Client: How does a nanobody grip a surface where greasy side chains lie among polar groups and exposed backbone? My target is a bacterial GIY-YIG nuclease family protein.

Target: MKLKRCIKDSKWRKALSDVYGVYVITDKNTGKQYVGSAYGENGIFGRWSAYLKKDGYDSNEYPNTKFRTLIKEEGFKYIENNFQYAIIEIFPKSELGKNKALDREKYWKKVLRTFENGYNAN

Starting nanobody: QVQLQESGGGLVQAGGSLRLSCAASGQTSDTFMQGWFRQAPGKEREFVALILILFPRKYYADSVQGRFTISRDNAETTVYLQMNSLKPEDTAVYYCAAIPGFTITSVNGAYYWGQGTQVTVSS

Computed backbone of the complex, before any changes:
Amino acid sequence: MKLKRCIKDSKWRKALSDVYGVYVITDKNTGKQYVGSAYGENGIFGRWSAYLKKDGYDSNEYPNTKFRTLIKEEGFKYIENNFQYAIIEIFPKSELGKNKALDREKYWKKVLRTFENGYNAN
Amino acid sequence: QVQLQESGGGLVQAGGSLRLSCAASGQTSDTFMQGWFRQAPGKEREFVALILILFPRKYYADSVQGRFTISRDNAETTVYLQMNSLKPEDTAVYYCAAIPGFTITSVNGAYYWGQGTQVTVSS
């Protein structure tokens, strides 16, 4: 799983903690995609660290019925084997950067049609 | 780390065709998606077409669906945009884009842009 290697790199940890952004998750087995944004205290690093466990994909705080169904049917090992992560856009850690991340998340959901053809559920 | 060069733009009559090319060089092995955006004068840059590199999935804007075809030559890492049945509304600067995966290879953003190529469709 390439995400674990990225997060272990201390240079990348610092860089990803200091920025907000929009990212895409791609299932390389099916081509289905998920678009998300990161604007929390630890930026992209914090959000992507959560994806090392299944609660990062579907939880009471971040419900997603499509990820829930996928994990139920295929198991979390499927995600570890098939999901790839890419940063699409980076913004400053600021209120303006948060607003841009939210707006651009909506834009990329439309471009990639992730509600129709991917894993976005809400 | 990835450099993109567009070519194939120009002046064309309405109803005509153009084929844009985007040659990629540098560290291209980590690219997830490549594609095309365009920007008309006074408008925001808009999506035209994207292709997934490792899975044969293509995306098109509604305004170009059925008229434009994106394709890729894996051997040369070149992406093409075949534009048929061109309309004056397609007049814009067309930009090639590459979106990398797990590597942070962009200092100024999450993906790379070409310099743009002008397409002008006269009525």

Consultant: It must cover the greasy patches without stranding polar groups away from water. Every structure and outcome here comes from computational prediction, not measurement. Numbering runs sequentially along each chain, without an antibody scheme.

Client: Is the L50→V variant a weaker or stronger partner for the target?

Consultant: Weaker, by prediction. In CDR2, L50 rests against target W108. Valine is one carbon shorter and may not reach that ring, though the variant has no reliable pose to confirm this.

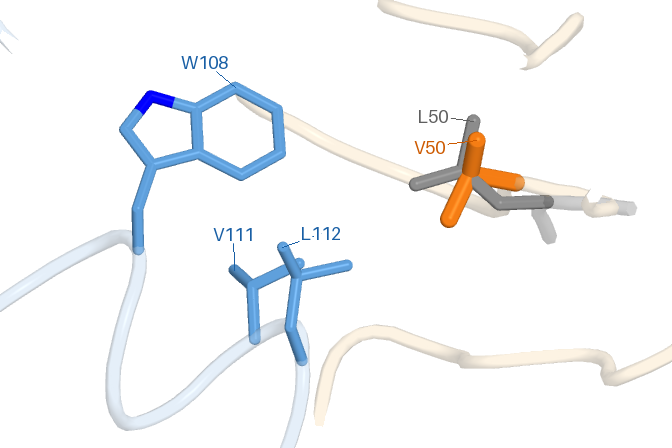
L50→V near target W108, V111 and L112, with the old side chain gray, the new one orange and target residues blue. Only one of the repeated predictions is pictured each time, with dashes for its possible hydrogen bonds; only those that persist from model to model count as bonds in the text.

Client: Is Y59→W harmful or helpful?

Consultant: Harmful, the prediction suggests. Y59 in CDR2 hydrogen-bonds to target Q33 and leans on L112. Tryptophan is bulkier and lacks the hydroxyl, so it probably cannot do both jobs. Its placement is uncertain.

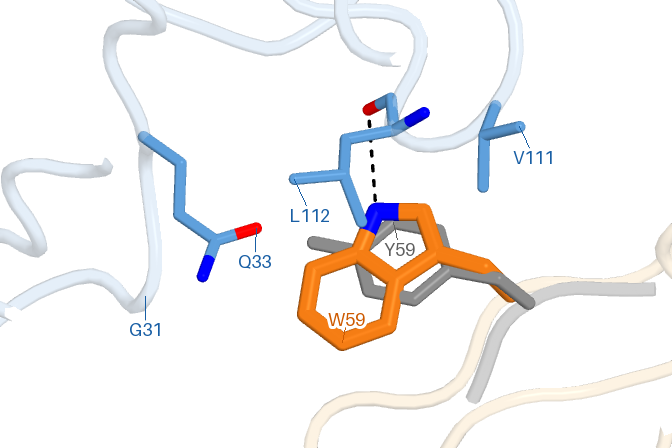
Y59→W near target Q33 and L112.

Client: Does F32→Y + F102→I improve on the working design?

Consultant: No, predicted binding declines. F32 in CDR1 touches target Q84 and A86. F102 in CDR3 meets target K2, L3, Q84 and Y85, with a backbone hydrogen bond to Y85. No clear pose emerges, and neither replacement can be blamed alone.

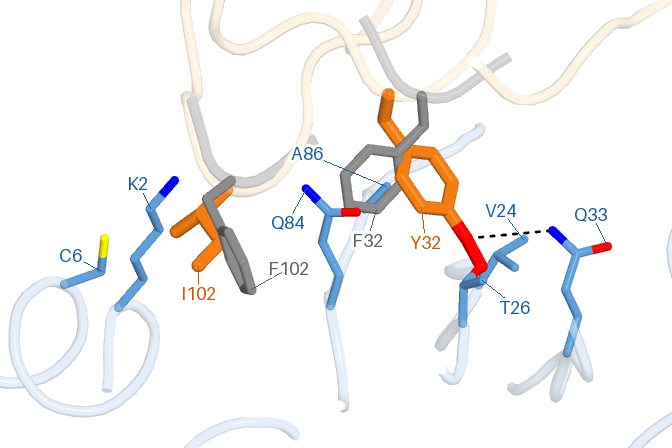
F32→Y + F102→I near target K2, Q84 and A86.

Client: What does P100→I do to binding strength?

Consultant: Predicted strength increases, and this becomes the working design. Either CDR3 residue only grazes target A86 and I87, so direct contact doesn't explain it. Removing proline may let the loop resettle: binder L52 gains target T26 and binder F102 gains W12, while binder F32 loses Q84.

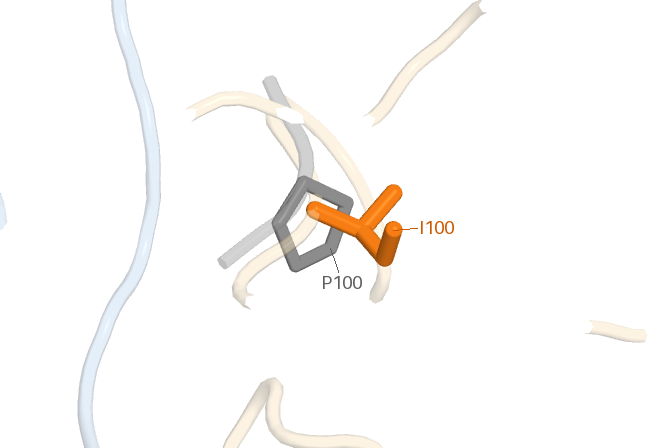
P100→I, with no target residue close enough to draw.

Client: Does R57→D make a weaker or stronger partner?

Consultant: Far weaker, as modelled. R57 in CDR2 hydrogen-bonds to the target backbone at G31 and N117. Aspartate is short and negative, probably a poor match for backbone carbonyls, and gives no dependable pose.

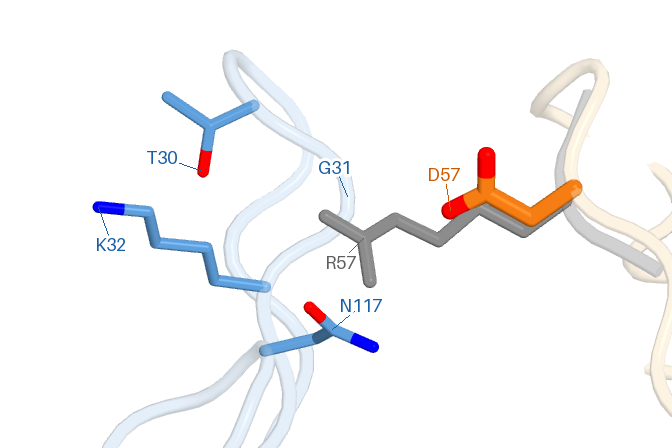
R57→D laid onto the earlier design's pose, near target G31 and N117.

Client: Is R57→V helpful or harmful?

Consultant: Harmful in the prediction, though less so. Valine keeps no consistent target contact. Together, these variants suggest that losing arginine's reach and hydrogen bonds is costly, and a negative charge costs more.

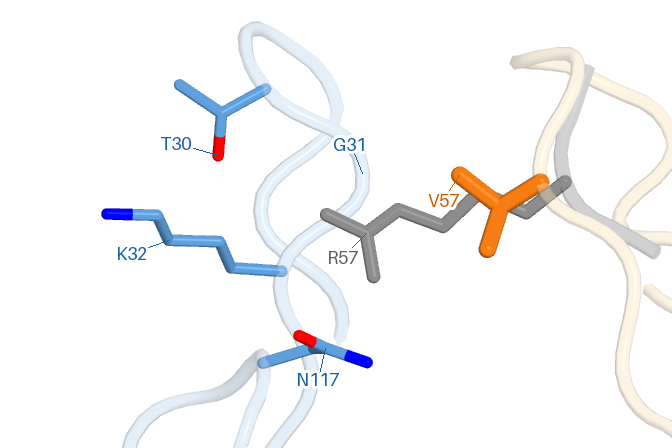
R57→V near target G31, K32 and N117.

Client: Does L50→W + G109→Q bind better than the working design?

Consultant: No, predicted binding falls sharply, with no settled pose. Binder L50 already reaches target W108, and G109 in CDR3 skims target I90. Either larger side chain might crowd the interface.

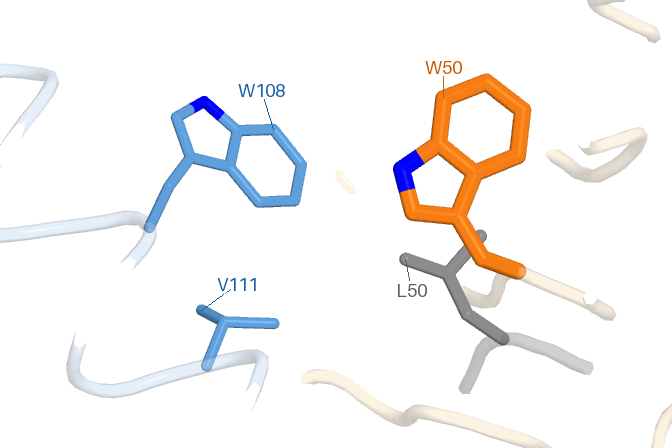
L50→W near target W108 and V111.

Client: Identify the impact of F55→G + F102→I.

Consultant: Computed binding is about unchanged, so neither is kept. Glycine gives up the CDR2 contact with target T30 and G31. Binder I102 retains target M1, W12 and W48 but loses C6 and Y85. New contacts, binder R57 with target K32 and binder Y111 with E89, may compensate.

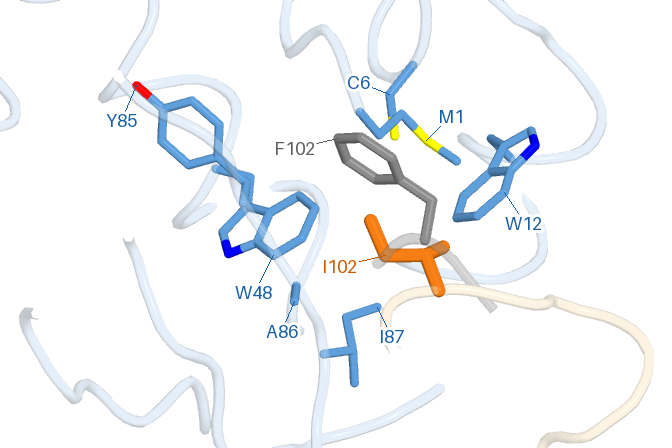
F102→I near target M1, W12 and W48.

Client: Is Y59→D + F102→Y a stronger or weaker partner?

Consultant: Much weaker, by prediction, and its pose is unresolved. Aspartate removes the ring that meets target L112 and may fall short of Q33. Tyrosine brings a hydroxyl toward the greasy target W12 and W48. Either could be responsible.

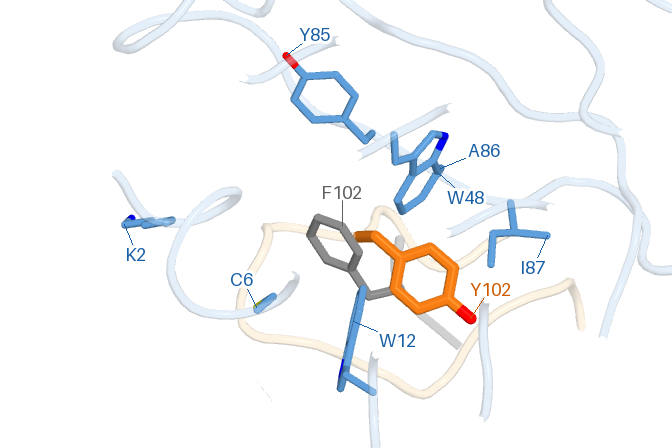
F102→Y near target W12, W48 and Y85.

Client: Does G109→W help or harm?

Consultant: It is predicted to harm. Glycine just brushes target I90, and tryptophan finds no convincing placement. Space may be tight, or the loop may need glycine's flexibility. Either would fit the earlier variant containing G109→Q.

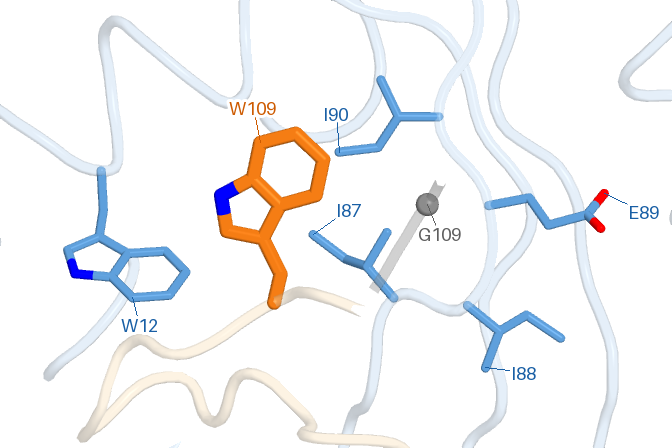
G109→W laid onto the earlier design's pose, near target I88, E89 and I90.

Client: Compared with the working design, does G101→I + T103→N improve binding?

Consultant: Yes, modelled binding improves, and both CDR3 replacements are kept. G101 hardly reaches target Y85 and A86, whereas isoleucine lies against Q84. Position 103 only skims target W12 before and after, and binder R57 gains target K32. The added packing may help, but the two replacements' effects cannot be separated.

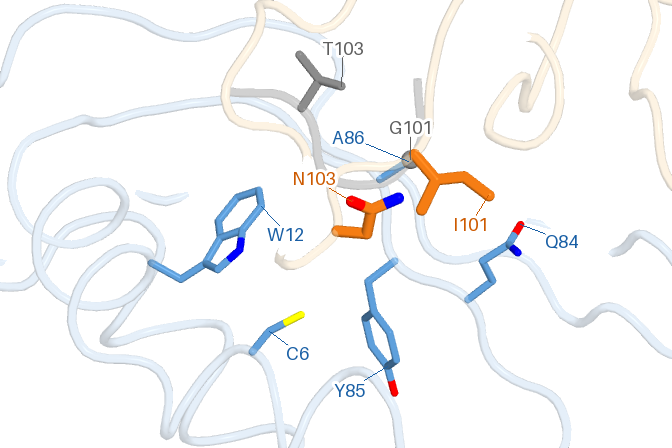
G101→I + T103→N near target W12, Q84 and Y85.

Client: How does I99→L affect binding strength?

Consultant: Predicted strength rises, and L99 joins the working design. This CDR3 isoleucine only grazes target I88 and W108, while leucine settles against W108. They are the same size, so branching farther from the backbone seems to fit better. Binder F47 also gains a backbone hydrogen bond to target Y107, and binder Y111 reaches E89.

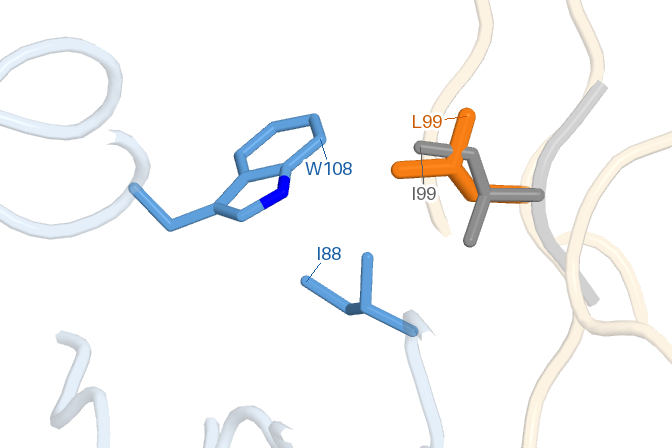
I99→L near target I88 and W108.

Client: Is the L99→Q variant weaker or stronger?

Consultant: Far weaker, as computed, with no trustworthy pose. Glutamine puts a polar amide where leucine covers target W108, and burying it without hydrogen-bond partners would probably be costly.

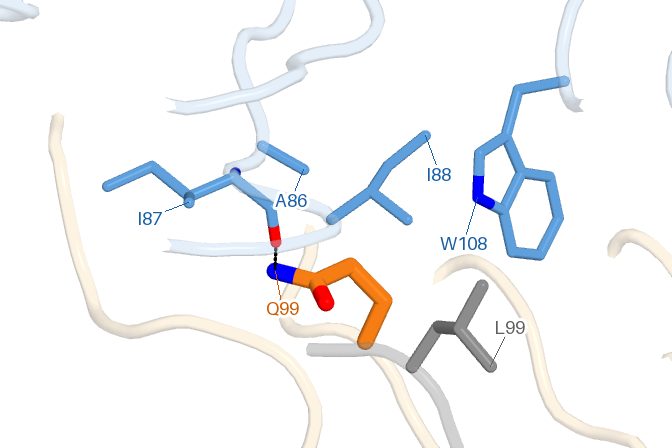
L99→Q near target I88 and W108.

Client: Is F102→I alone harmful or helpful?

Consultant: Neither, by prediction, so F102 stays. Phenylalanine now touches target C6, W12 and L16. Isoleucine trades L16 for L3, W48 and Y85, including a backbone hydrogen bond to Y85. Changes elsewhere may cancel: binder D30 gains a salt bridge with target K2, for example, while binder L99 loses W108.

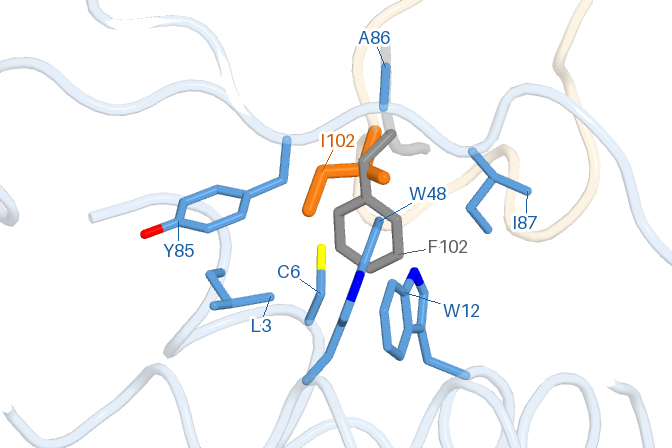
F102→I near target L3, C6, W12, W48 and Y85.

Client: Does I104→L improve on the working design?

Consultant: No, predicted binding is on a par, and I104 stays. Both side chains at this CDR3 position lie against target K11 and W12, suggesting that branching matters little here. Binder F37 loses target W108 without evident cost.

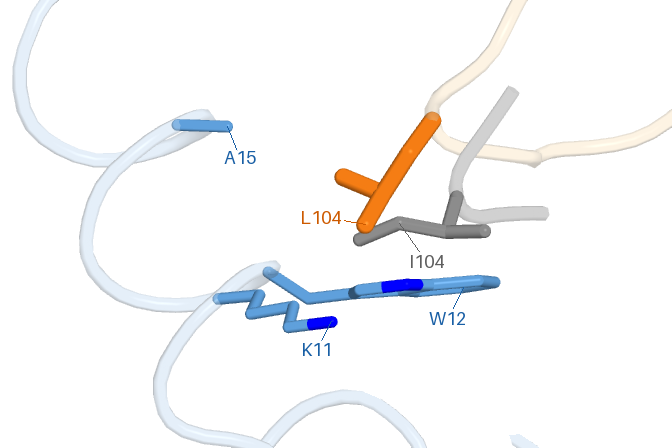
I104→L near target K11, W12 and A15.

Client: Which design comes out best overall?

Consultant: The one carrying I99→L + P100→I + G101→I + T103→N, all in CDR3. Its predicted binding is far better than the starting nanobody's, with moderate confidence in the interface.

Final sequence: QVQLQESGGGLVQAGGSLRLSCAASGQTSDTFMQGWFRQAPGKEREFVALILILFPRKYYADSVQGRFTISRDNAETTVYLQMNSLKPEDTAVYYCAALIIFNITSVNGAYYWGQGTQVTVSS

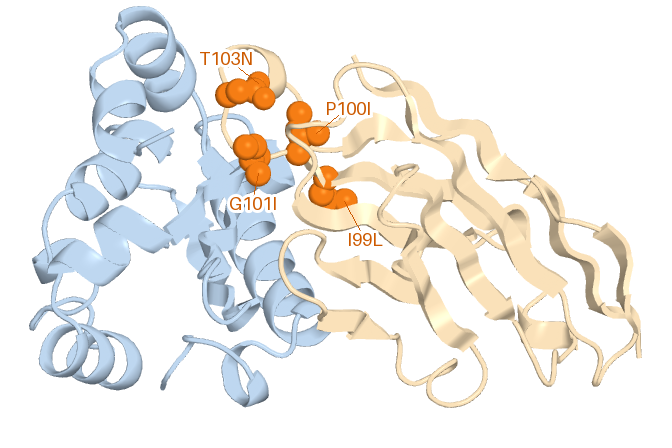
The final complex, with the target pale blue, the binder pale orange and side chains that differ from the start as orange spheres.

Client: What does this target want from a binder?

Consultant: The predictions favor well-fitted hydrophobic cover for target W108, with leucines at binder positions 50 and 99 alongside F37 and Y111. In CDR2 they favor arginine at 57, reaching the target backbone at G31 and N117, and tyrosine at 59, bonding to target Q33 while covering L112.

In CDR3 they prefer isoleucine to proline at 100, and favor I101 and N103 as a pair. Near target W12, they accept phenylalanine or isoleucine at binder position 102, and isoleucine or leucine at 104.

They argue against shortening binder L50, putting valine or especially aspartate at 57, introducing a polar amide at 99, or placing tryptophan at 59 or 109.